Substitutions in a minibinder against an NYN domain-containing protein

The target is an NYN domain-containing protein from Actinomycetota, possibly a single domain of it.

Target sequence: MASVLVDGENVRRSLWPNIGRDELEQRAGAWGRDRGHDVVVVWEGAETADDVIARRVTELPPPLWVVTSDRELRERVADGVERIVGGGSFARELP

Starting binder sequence: GTLILDVILNFKTDIYSITDEKGNVLATVPEKDEDKLESVAEKIQKKLGKEELQGIFDYVEEQ

This is the structural model for those sequences.
Amino acid sequence: MASVLVDGENVRRSLWPNIGRDELEQRAGAWGRDRGHDVVVVWEGAETADDVIARRVTELPPPLWVVTSDRELRERVADGVERIVGGGSFARELP
Amino acid sequence: GTLILDVILNFKTDIYSITDEKGNVLATVPEKDEDKLESVAEKIQKKLGKEELQGIFDYVEEQ
């Protein structure tokens, strides 16, 4: 059981053609239910997704996973998470 | 038909490799030119006469 923080724009843009936000939410949720993980897809809002994810990894109880292929975000969160999964790697597993 | 590409950024070299399903490297694009990735893929699609394009982006940390 991990809390999985998904960099929403990064992951949906890891596919050509891109999938929509609602589709990613539905498929990532199903992925999490199938594997017993709590999945949160993070979108841009009042804060950037990168800032939200970096903050949340310091607040949530381990184990934590982050899903992104963004190099800077991966570097920001590396010390706080058990696993970082690439956007394409995650996308291949979505139901 | 459909052209299916893996677009992989190598974090050690900062170079994208555009590869086909068999692992053949069809093009390389420096990370600084990532805004050109779609146009490069579309040129390959046109050259090969493919009607549709699909792709998955990912990364590697080793050579």
């Amino acid at each position: 059981m991990a809390s999985v923080l998904v960099d929403g724009e990064n992951v949906r843009r890891s596919l050509w053609p891109n999938i929509g936000r609602d589709e990613l939410e539905q498929r990532a949720g199903a992925w999490g239910r199938d594997r017993g993980h709590d999945v949160v897809v993070v979108w841009e809002g009042a804060e950037t997704a990168d800032d939200v994810i970096a903050r949340r990894v310091t607040e949530l109880p381990p184990p934590l996973w982050v899903v992104t292929s963004d190099r800077e975000l991966r570097e920001r969160v590396a010390d706080g998470v058990e696993r970082i999964v690439g956007g394409g790697s995650f996308a291949r597993e979505l139901p | 038909g459909t052209l299916i590409l893996d677009v992989i950024l190598n974090f050690k070299t900062d170079i994208y490799s555009i590869t086909d399903e068999k692992g053949n490297v069809l093009a390389t694009v420096p990370e600084k030119d990532e805004d050109k990735l779609e146009s490069v893929a579309e040129k390959i699609q046109k050259k090969l006469g493919k009607e549709e394009l699909q792709g998955i982006f990912d990364y590697v940390e080793e050579q």

Every structure and every effect on binding described here comes from a computational prediction, and none has been measured.

Problem: With the starting binder as the reference, what happens when a candidate changes phenylalanine 11, in a loop, to aspartate?

Solution: The substitution is predicted to destabilize the complex greatly. Binder Phe11 lies against target Arg71 and Arg74. Aspartate could in principle pair with these arginines, but the candidate has no reliable bound position, which suggests that charge does not make up for the lost ring in this sequence.

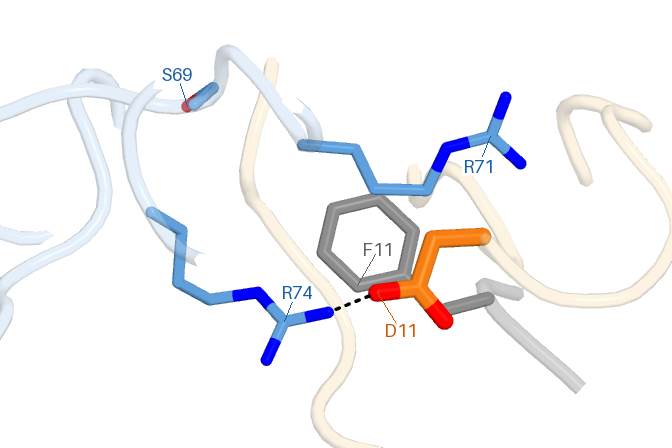
Phenylalanine 11 to aspartate near target Ser69, Arg71 and Arg74, with the old side chain gray, the new one orange and target residues blue. Dashes in these pictures mark polar contacts in a single prediction; the description keeps to bonds found in a majority of the models.

Problem: How does the binder fare with glycine 55 to glutamine, in its fourth strand?

Solution: It scores far below the reference. Binder Gly55 forms a backbone-to-backbone hydrogen bond with target Trp16. With glutamine the binding arrangement becomes uncertain, perhaps because a polar amide is a poor neighbor for the tryptophan ring.

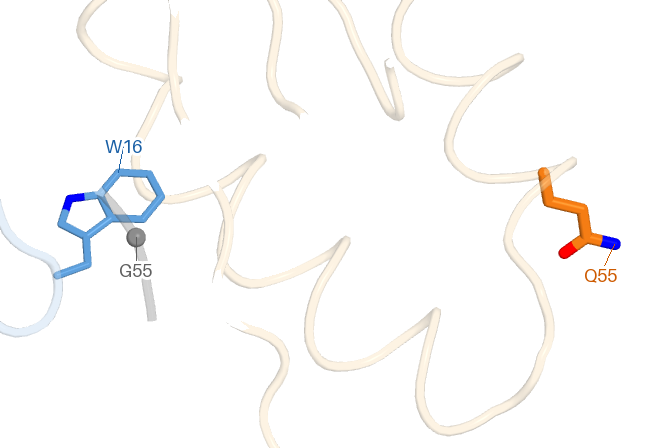
Glycine 55 to glutamine beside target Trp16, with the candidate laid onto the reference's pose.

Problem: Further along that strand, what is the effect of aspartate 58 to histidine?

Solution: It is expected to hurt badly. Binder Asp58 rests on target Gly88 and hydrogen bonds to both the backbone and side chain of Ser89. The candidate cannot be placed with confidence, and the bulkier, mostly neutral histidine may be unable to reproduce those bonds.

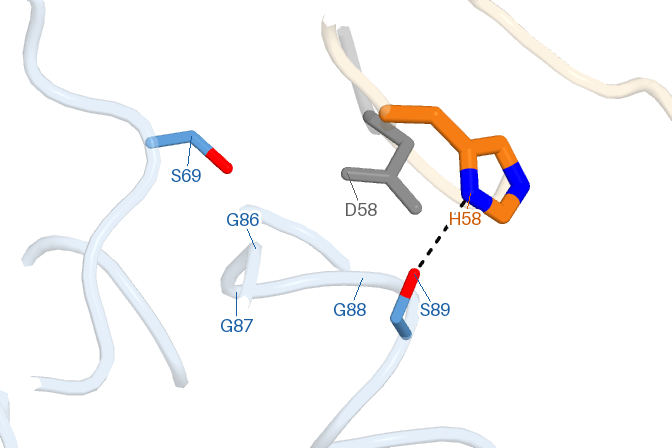
Aspartate 58 to histidine near target Ser69, Gly86, Gly87, Gly88 and Ser89.

Problem: A candidate combines glutamate 38 to glutamine, in the first helix, with phenylalanine 57 to tyrosine, in the fourth strand. How does it compare?

Solution: It scores below the reference. Both original residues touch target Trp16, and binder Phe57 also lies against target Ser14 and makes backbone hydrogen bonds with Ser14 and Gly88. Although the substitutions are conservative, no dependable pose emerges, and their effects cannot be separated.

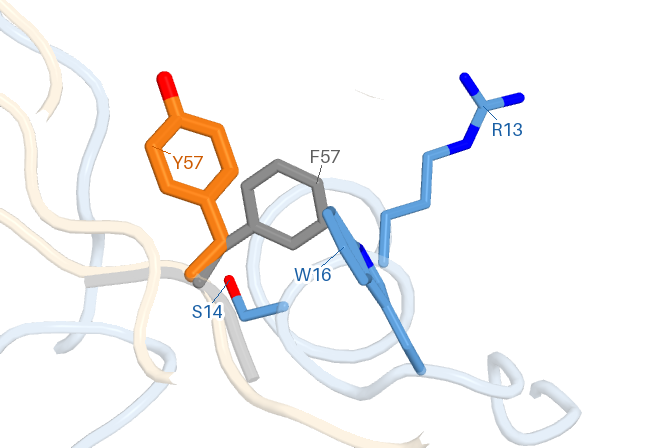
Phenylalanine 57 to tyrosine beside target Arg13, Ser14 and Trp16.

Problem: What about phenylalanine 57 to asparagine together with aspartate 58 to glutamine?

Solution: The pair is predicted to destabilize the complex severely. It removes the ring next to target Ser14 and Trp16 and the carboxylate next to target Ser89. Either loss could matter, and the new contacts are too uncertain to read.

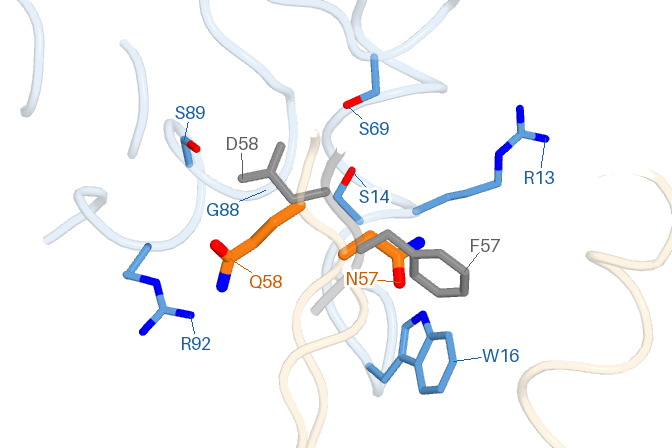
Phenylalanine 57 to asparagine and aspartate 58 to glutamine, with target residues including Ser14, Trp16, Gly88 and Ser89.

Problem: What follows from changing glutamate 31, in a binder loop, to isoleucine?

Solution: This candidate scores far below the reference. Binder Glu31 forms a salt bridge with target Arg71, which a hydrocarbon side chain cannot do. Losing that charge may be why the binder finds no convincing position.

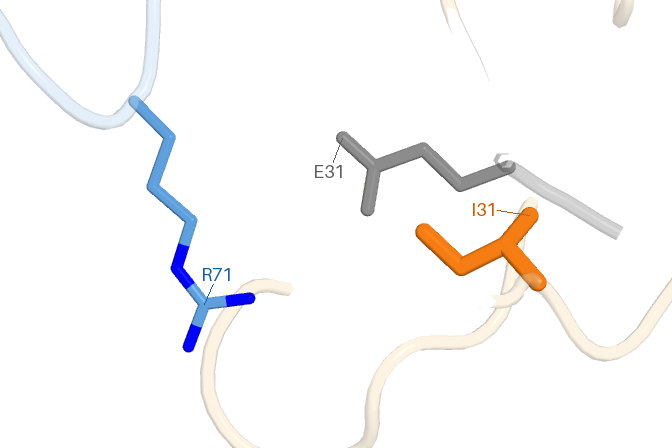
Glutamate 31 to isoleucine near target Arg71.

Problem: How does glycine 55 to alanine affect the design?

Solution: It scores about level with the reference, which stays in place. Binder Ala55 keeps the backbone bond to target Trp16 and adds packing against it, while binder Asp58 gains a hydrogen bond to target Ser69. However, binder Val7 and Ala41 lose touch with Trp16, and binder Ile56 with target Leu15, so gains and losses may cancel.

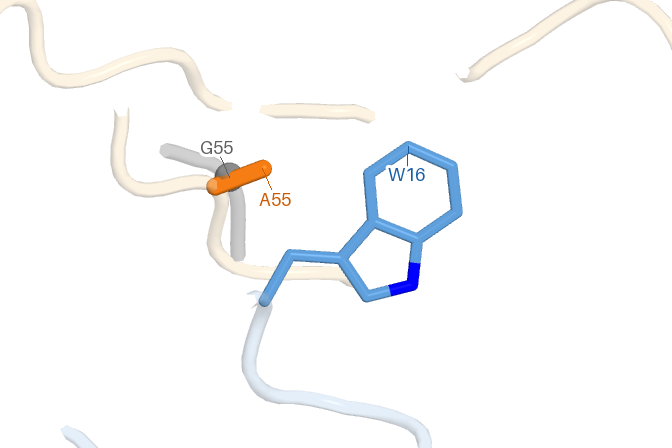
Glycine 55 to alanine beside target Trp16.

Problem: What happens when phenylalanine 11 to aspartate is paired with glycine 55 to valine?

Solution: The pair is predicted to stabilize the complex, and this candidate becomes the reference. Binder Asp11 forms salt bridges with target Arg71 and Arg74 in place of the ring's packing. Binder Val55 keeps the backbone bond to target Trp16 and presses against that residue, although binder Val7, Leu37 and Ala41 no longer do. Binder Asp58 gains contact with target Gly86. Since the aspartate alone fares poorly, valine may seat the strand so that the salt bridges can form, but valine is not tested alone.

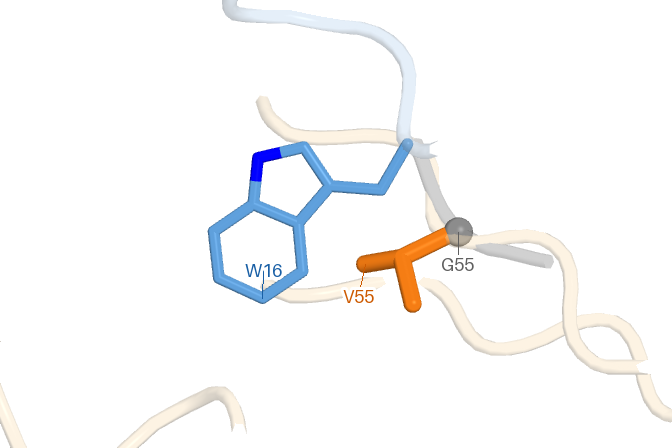
Glycine 55 to valine beside target Trp16.

Problem: In this reference, what does valine 55 to methionine do?

Solution: It is expected to help, and Met55 is carried forward with Asp11 in the new reference. The backbone bond and packing with target Trp16 persist, and no new partner appears. The longer, flexible, nonpolar side chain may simply fit the ring more closely.

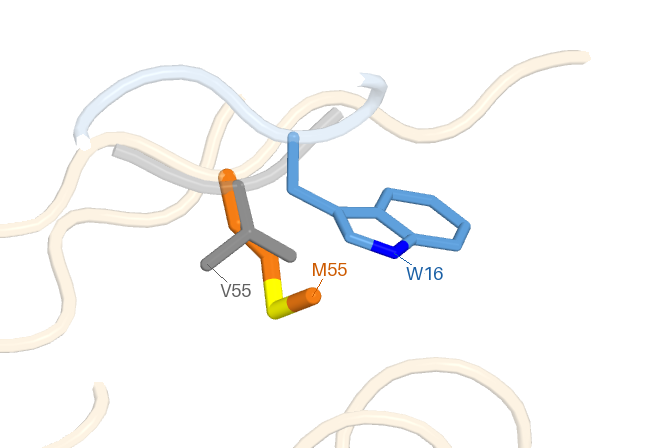
Valine 55 to methionine beside target Trp16.

Problem: A candidate changes threonine 19 to lysine, in the second strand, and lysine 22 to asparagine, in a loop. Where does it score?

Solution: It scores far below the reference. Neither position has a lasting contact with the target before or after, so the contacts do not explain the drop.

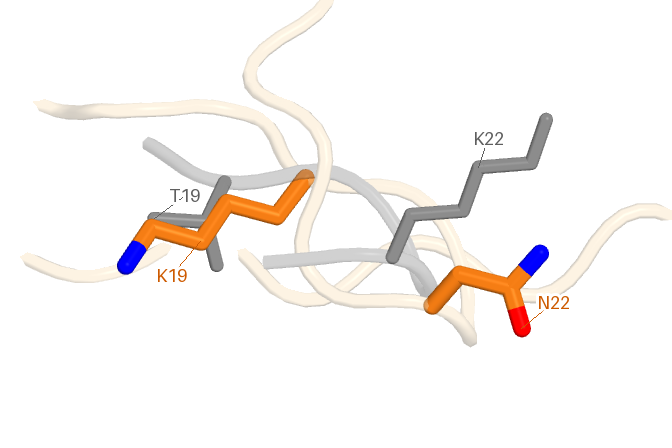
Threonine 19 to lysine and lysine 22 to asparagine, with no target residue close enough to draw.

Problem: What is the result of valine 7 to isoleucine, in the binder's first strand?

Solution: It is expected to make little difference and is not kept. Neither side chain steadily touches the target in this background. Binder Glu38 gains a hydrogen bond to target Trp16, with no evident benefit.

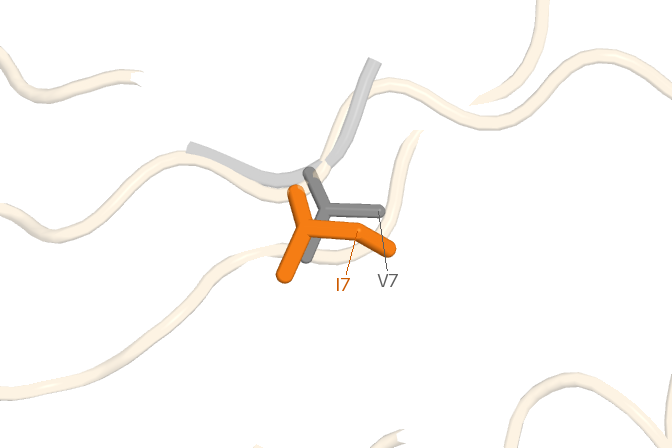
Valine 7 to isoleucine, with no target residue near enough to show.

Problem: And if valine 7 to isoleucine comes with lysine 22 to asparagine?

Solution: The combination is expected to hurt. Both positions lack steady target contacts, so the interface offers no explanation. Because the isoleucine alone is neutral, suspicion falls on binder Asn22, by itself or in combination with it.

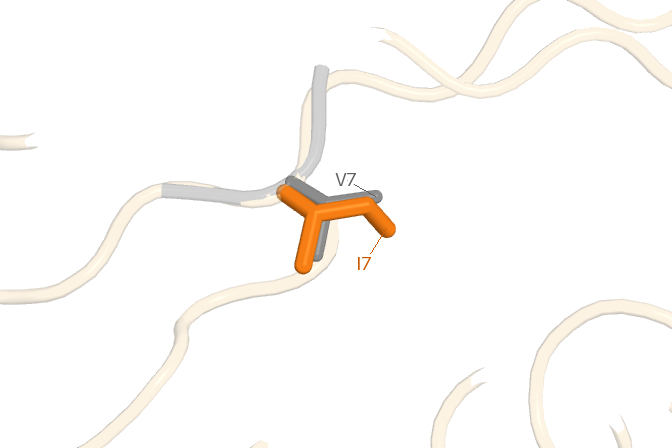
Valine 7 to isoleucine in the double substitution, with no target residue within drawing range.

Problem: How does tyrosine 59 to glutamate, in the fourth strand, compare with the reference?

Solution: It is predicted to destabilize the complex greatly. Binder Tyr59 nestles against target Ser69, Arg74 and Gly86, whereas glutamate only grazes target Arg71. The salt bridges from binder Asp11 to target Arg74 and binder Asp14 to target Arg71 disappear, as does the backbone bond from binder Phe57 to target Gly88. New links from binder Glu38 to target Trp16 and binder Asp58 to target Arg92 do not compensate. Even among arginines, this spot seems to need the ring's packing more than another negative charge.

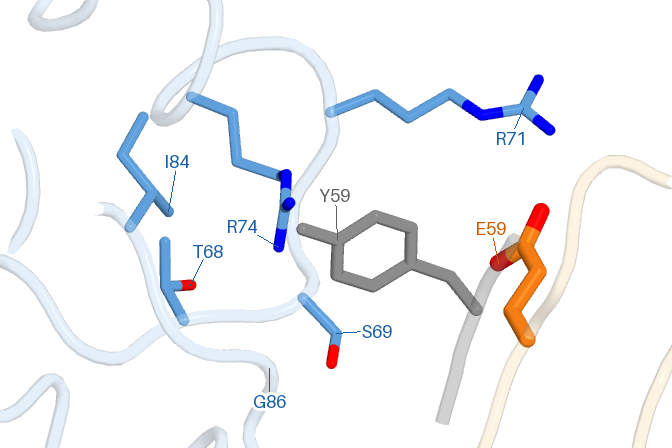
Tyrosine 59 to glutamate among target residues including Ser69, Arg71, Arg74 and Gly86.

Problem: In the same strand, what comes of leucine 53 to serine?

Solution: The candidate scores far below the reference. Binder Leu53 sits against target Trp16, while the small, polar serine merely brushes Trp16 and neighboring Pro17. Lost hydrophobic packing is the likely cause.

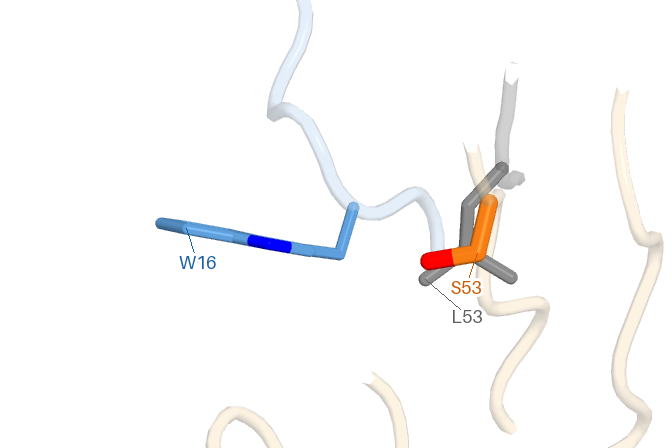
Leucine 53 to serine beside target Trp16.

Problem: What if aspartate 6 to arginine, in the first strand, accompanies methionine 55 to tyrosine?

Solution: Together they are expected to hurt severely. Binder Asp6 forms a salt bridge with target Arg92, which arginine would probably repel, and a rigid tyrosine may fit target Trp16 less well than methionine does. The candidate has no trustworthy pose, and neither substitution can be singled out.

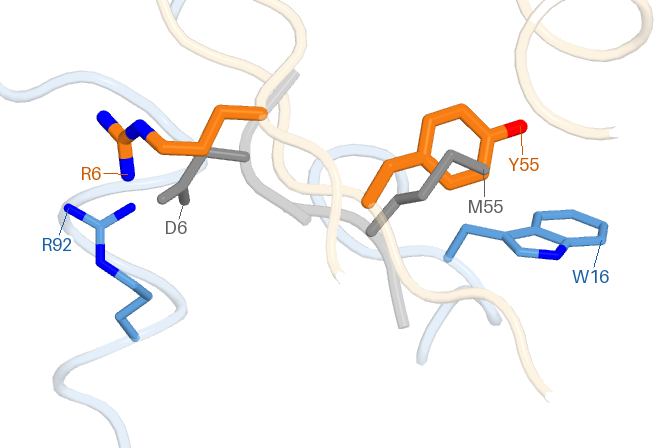
Methionine 55 to tyrosine and aspartate 6 to arginine, with target Trp16 and Arg92.

Problem: How does the binder respond to leucine 53 to tryptophan?

Solution: The substitution is predicted to destabilize the complex markedly. Binder Trp53 still lies against target Trp16, and binder Glu38 gains a hydrogen bond to that residue, so the contacts alone do not account for the result. Given that serine also fares poorly, the position may favor leucine's size and shape.

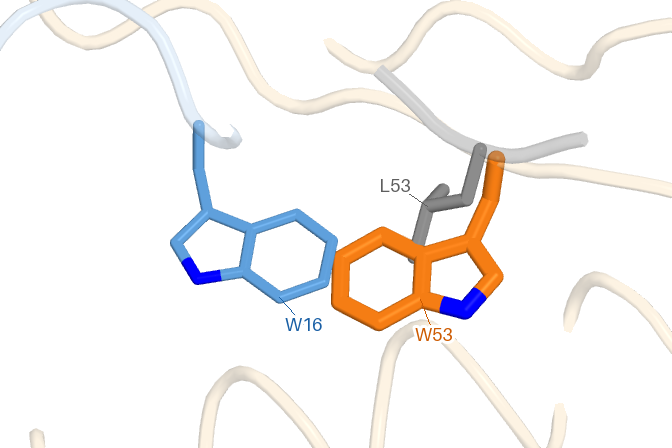
Leucine 53 to tryptophan beside target Trp16.

Problem: A candidate carries aspartate 14 to glutamine, in the second strand, and isoleucine 56 to serine, in the fourth. What is the outcome?

Solution: It scores far below the reference. Binder Asp14 pairs with the charge of target Arg71, and binder Ile56 fits against target Leu15, Gly88 and Arg92. The candidate's placement is unresolved, and the missing charge, the missing nonpolar bulk or both could be responsible.

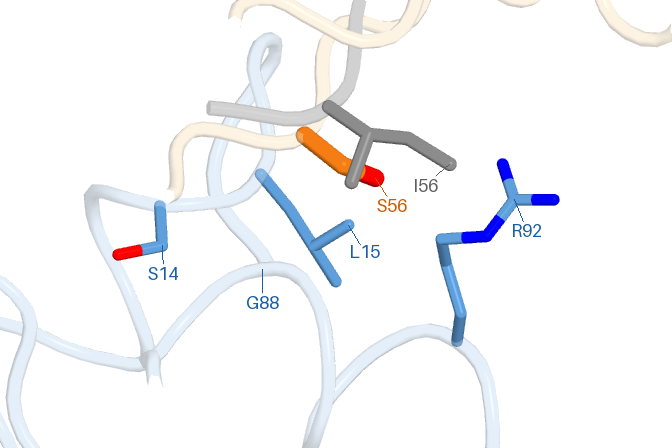
Isoleucine 56 to serine near target Ser14, Leu15, Gly88 and Arg92.

Problem: What is the joint effect of aspartate 6 to glutamine and aspartate 11 to glutamine?

Solution: They are expected to hurt a great deal. Binder Gln6 hydrogen bonds to target Arg92, while binder Gln11 touches target Arg71, bonds to it through the backbone and hydrogen bonds to target Arg74. These neutral contacts replace the aspartates' salt bridges. Binder Asp58 also gains a salt bridge to Arg92 and loses contact with target Gly86. Hydrogen bonding appears to be a poor replacement for charge at one or both positions.

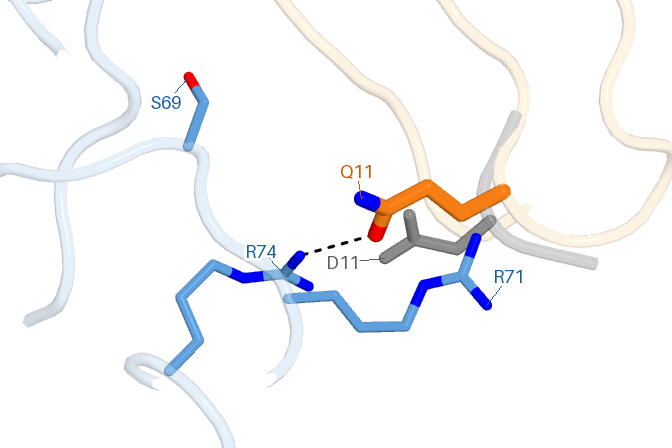
Aspartate 11 to glutamine near target Ser69, Arg71 and Arg74.

The best design overall carries phenylalanine 11 to aspartate and glycine 55 to methionine, the latter reached by way of valine. It scores far above the starting binder, and its interface is predicted with confidence.

Final binder sequence: GTLILDVILNDKTDIYSITDEKGNVLATVPEKDEDKLESVAEKIQKKLGKEELQMIFDYVEEQ

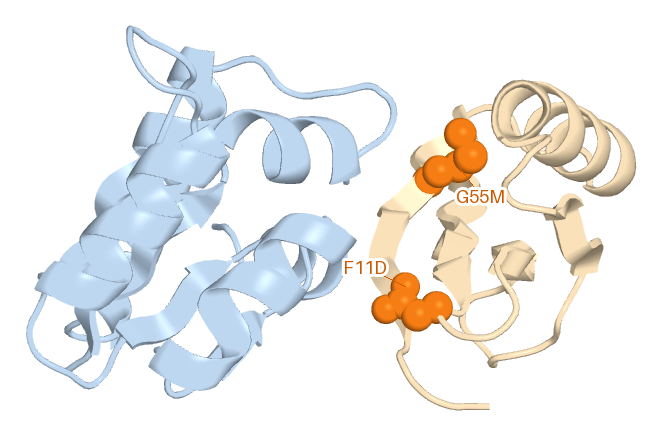
The whole final complex, with the target pale blue, the binder pale orange and the side chains that differ from the start as orange spheres.

Against this target, the predictions favor a binder whose fourth strand makes backbone hydrogen bonds from position 55 to target Trp16 and from position 57 to target Ser14 and Gly88. Beside Trp16, which binder Glu38 also touches, they favor nonpolar side chains of moderate size: leucine at 53 and methionine at 55. The rest of the binder strand does best with hydrophobic Ile56, aromatic Phe57 and Tyr59, and Asp58 hydrogen bonding to target Ser89.

Around that strand, the predictions favor acidic side chains facing the target's arginines: binder Asp6 for Arg92, Asp14 for Arg71, Glu61 for Arg74, and Asp11 for both Arg71 and Arg74. Asp11 is favored only with a nonpolar side chain at binder position 55. Glu61 is never varied, and the evidence for binder positions 6, 14, 38, 56 and 57 comes only from paired substitutions.

The predictions argue against glutamine at binder position 55, serine or tryptophan at 53, histidine at 58, glutamate at 59 and isoleucine at 31, and against neutralizing or reversing the acidic contacts. They also suggest leaving binder Lys22 alone, even though it has no steady contact with the target.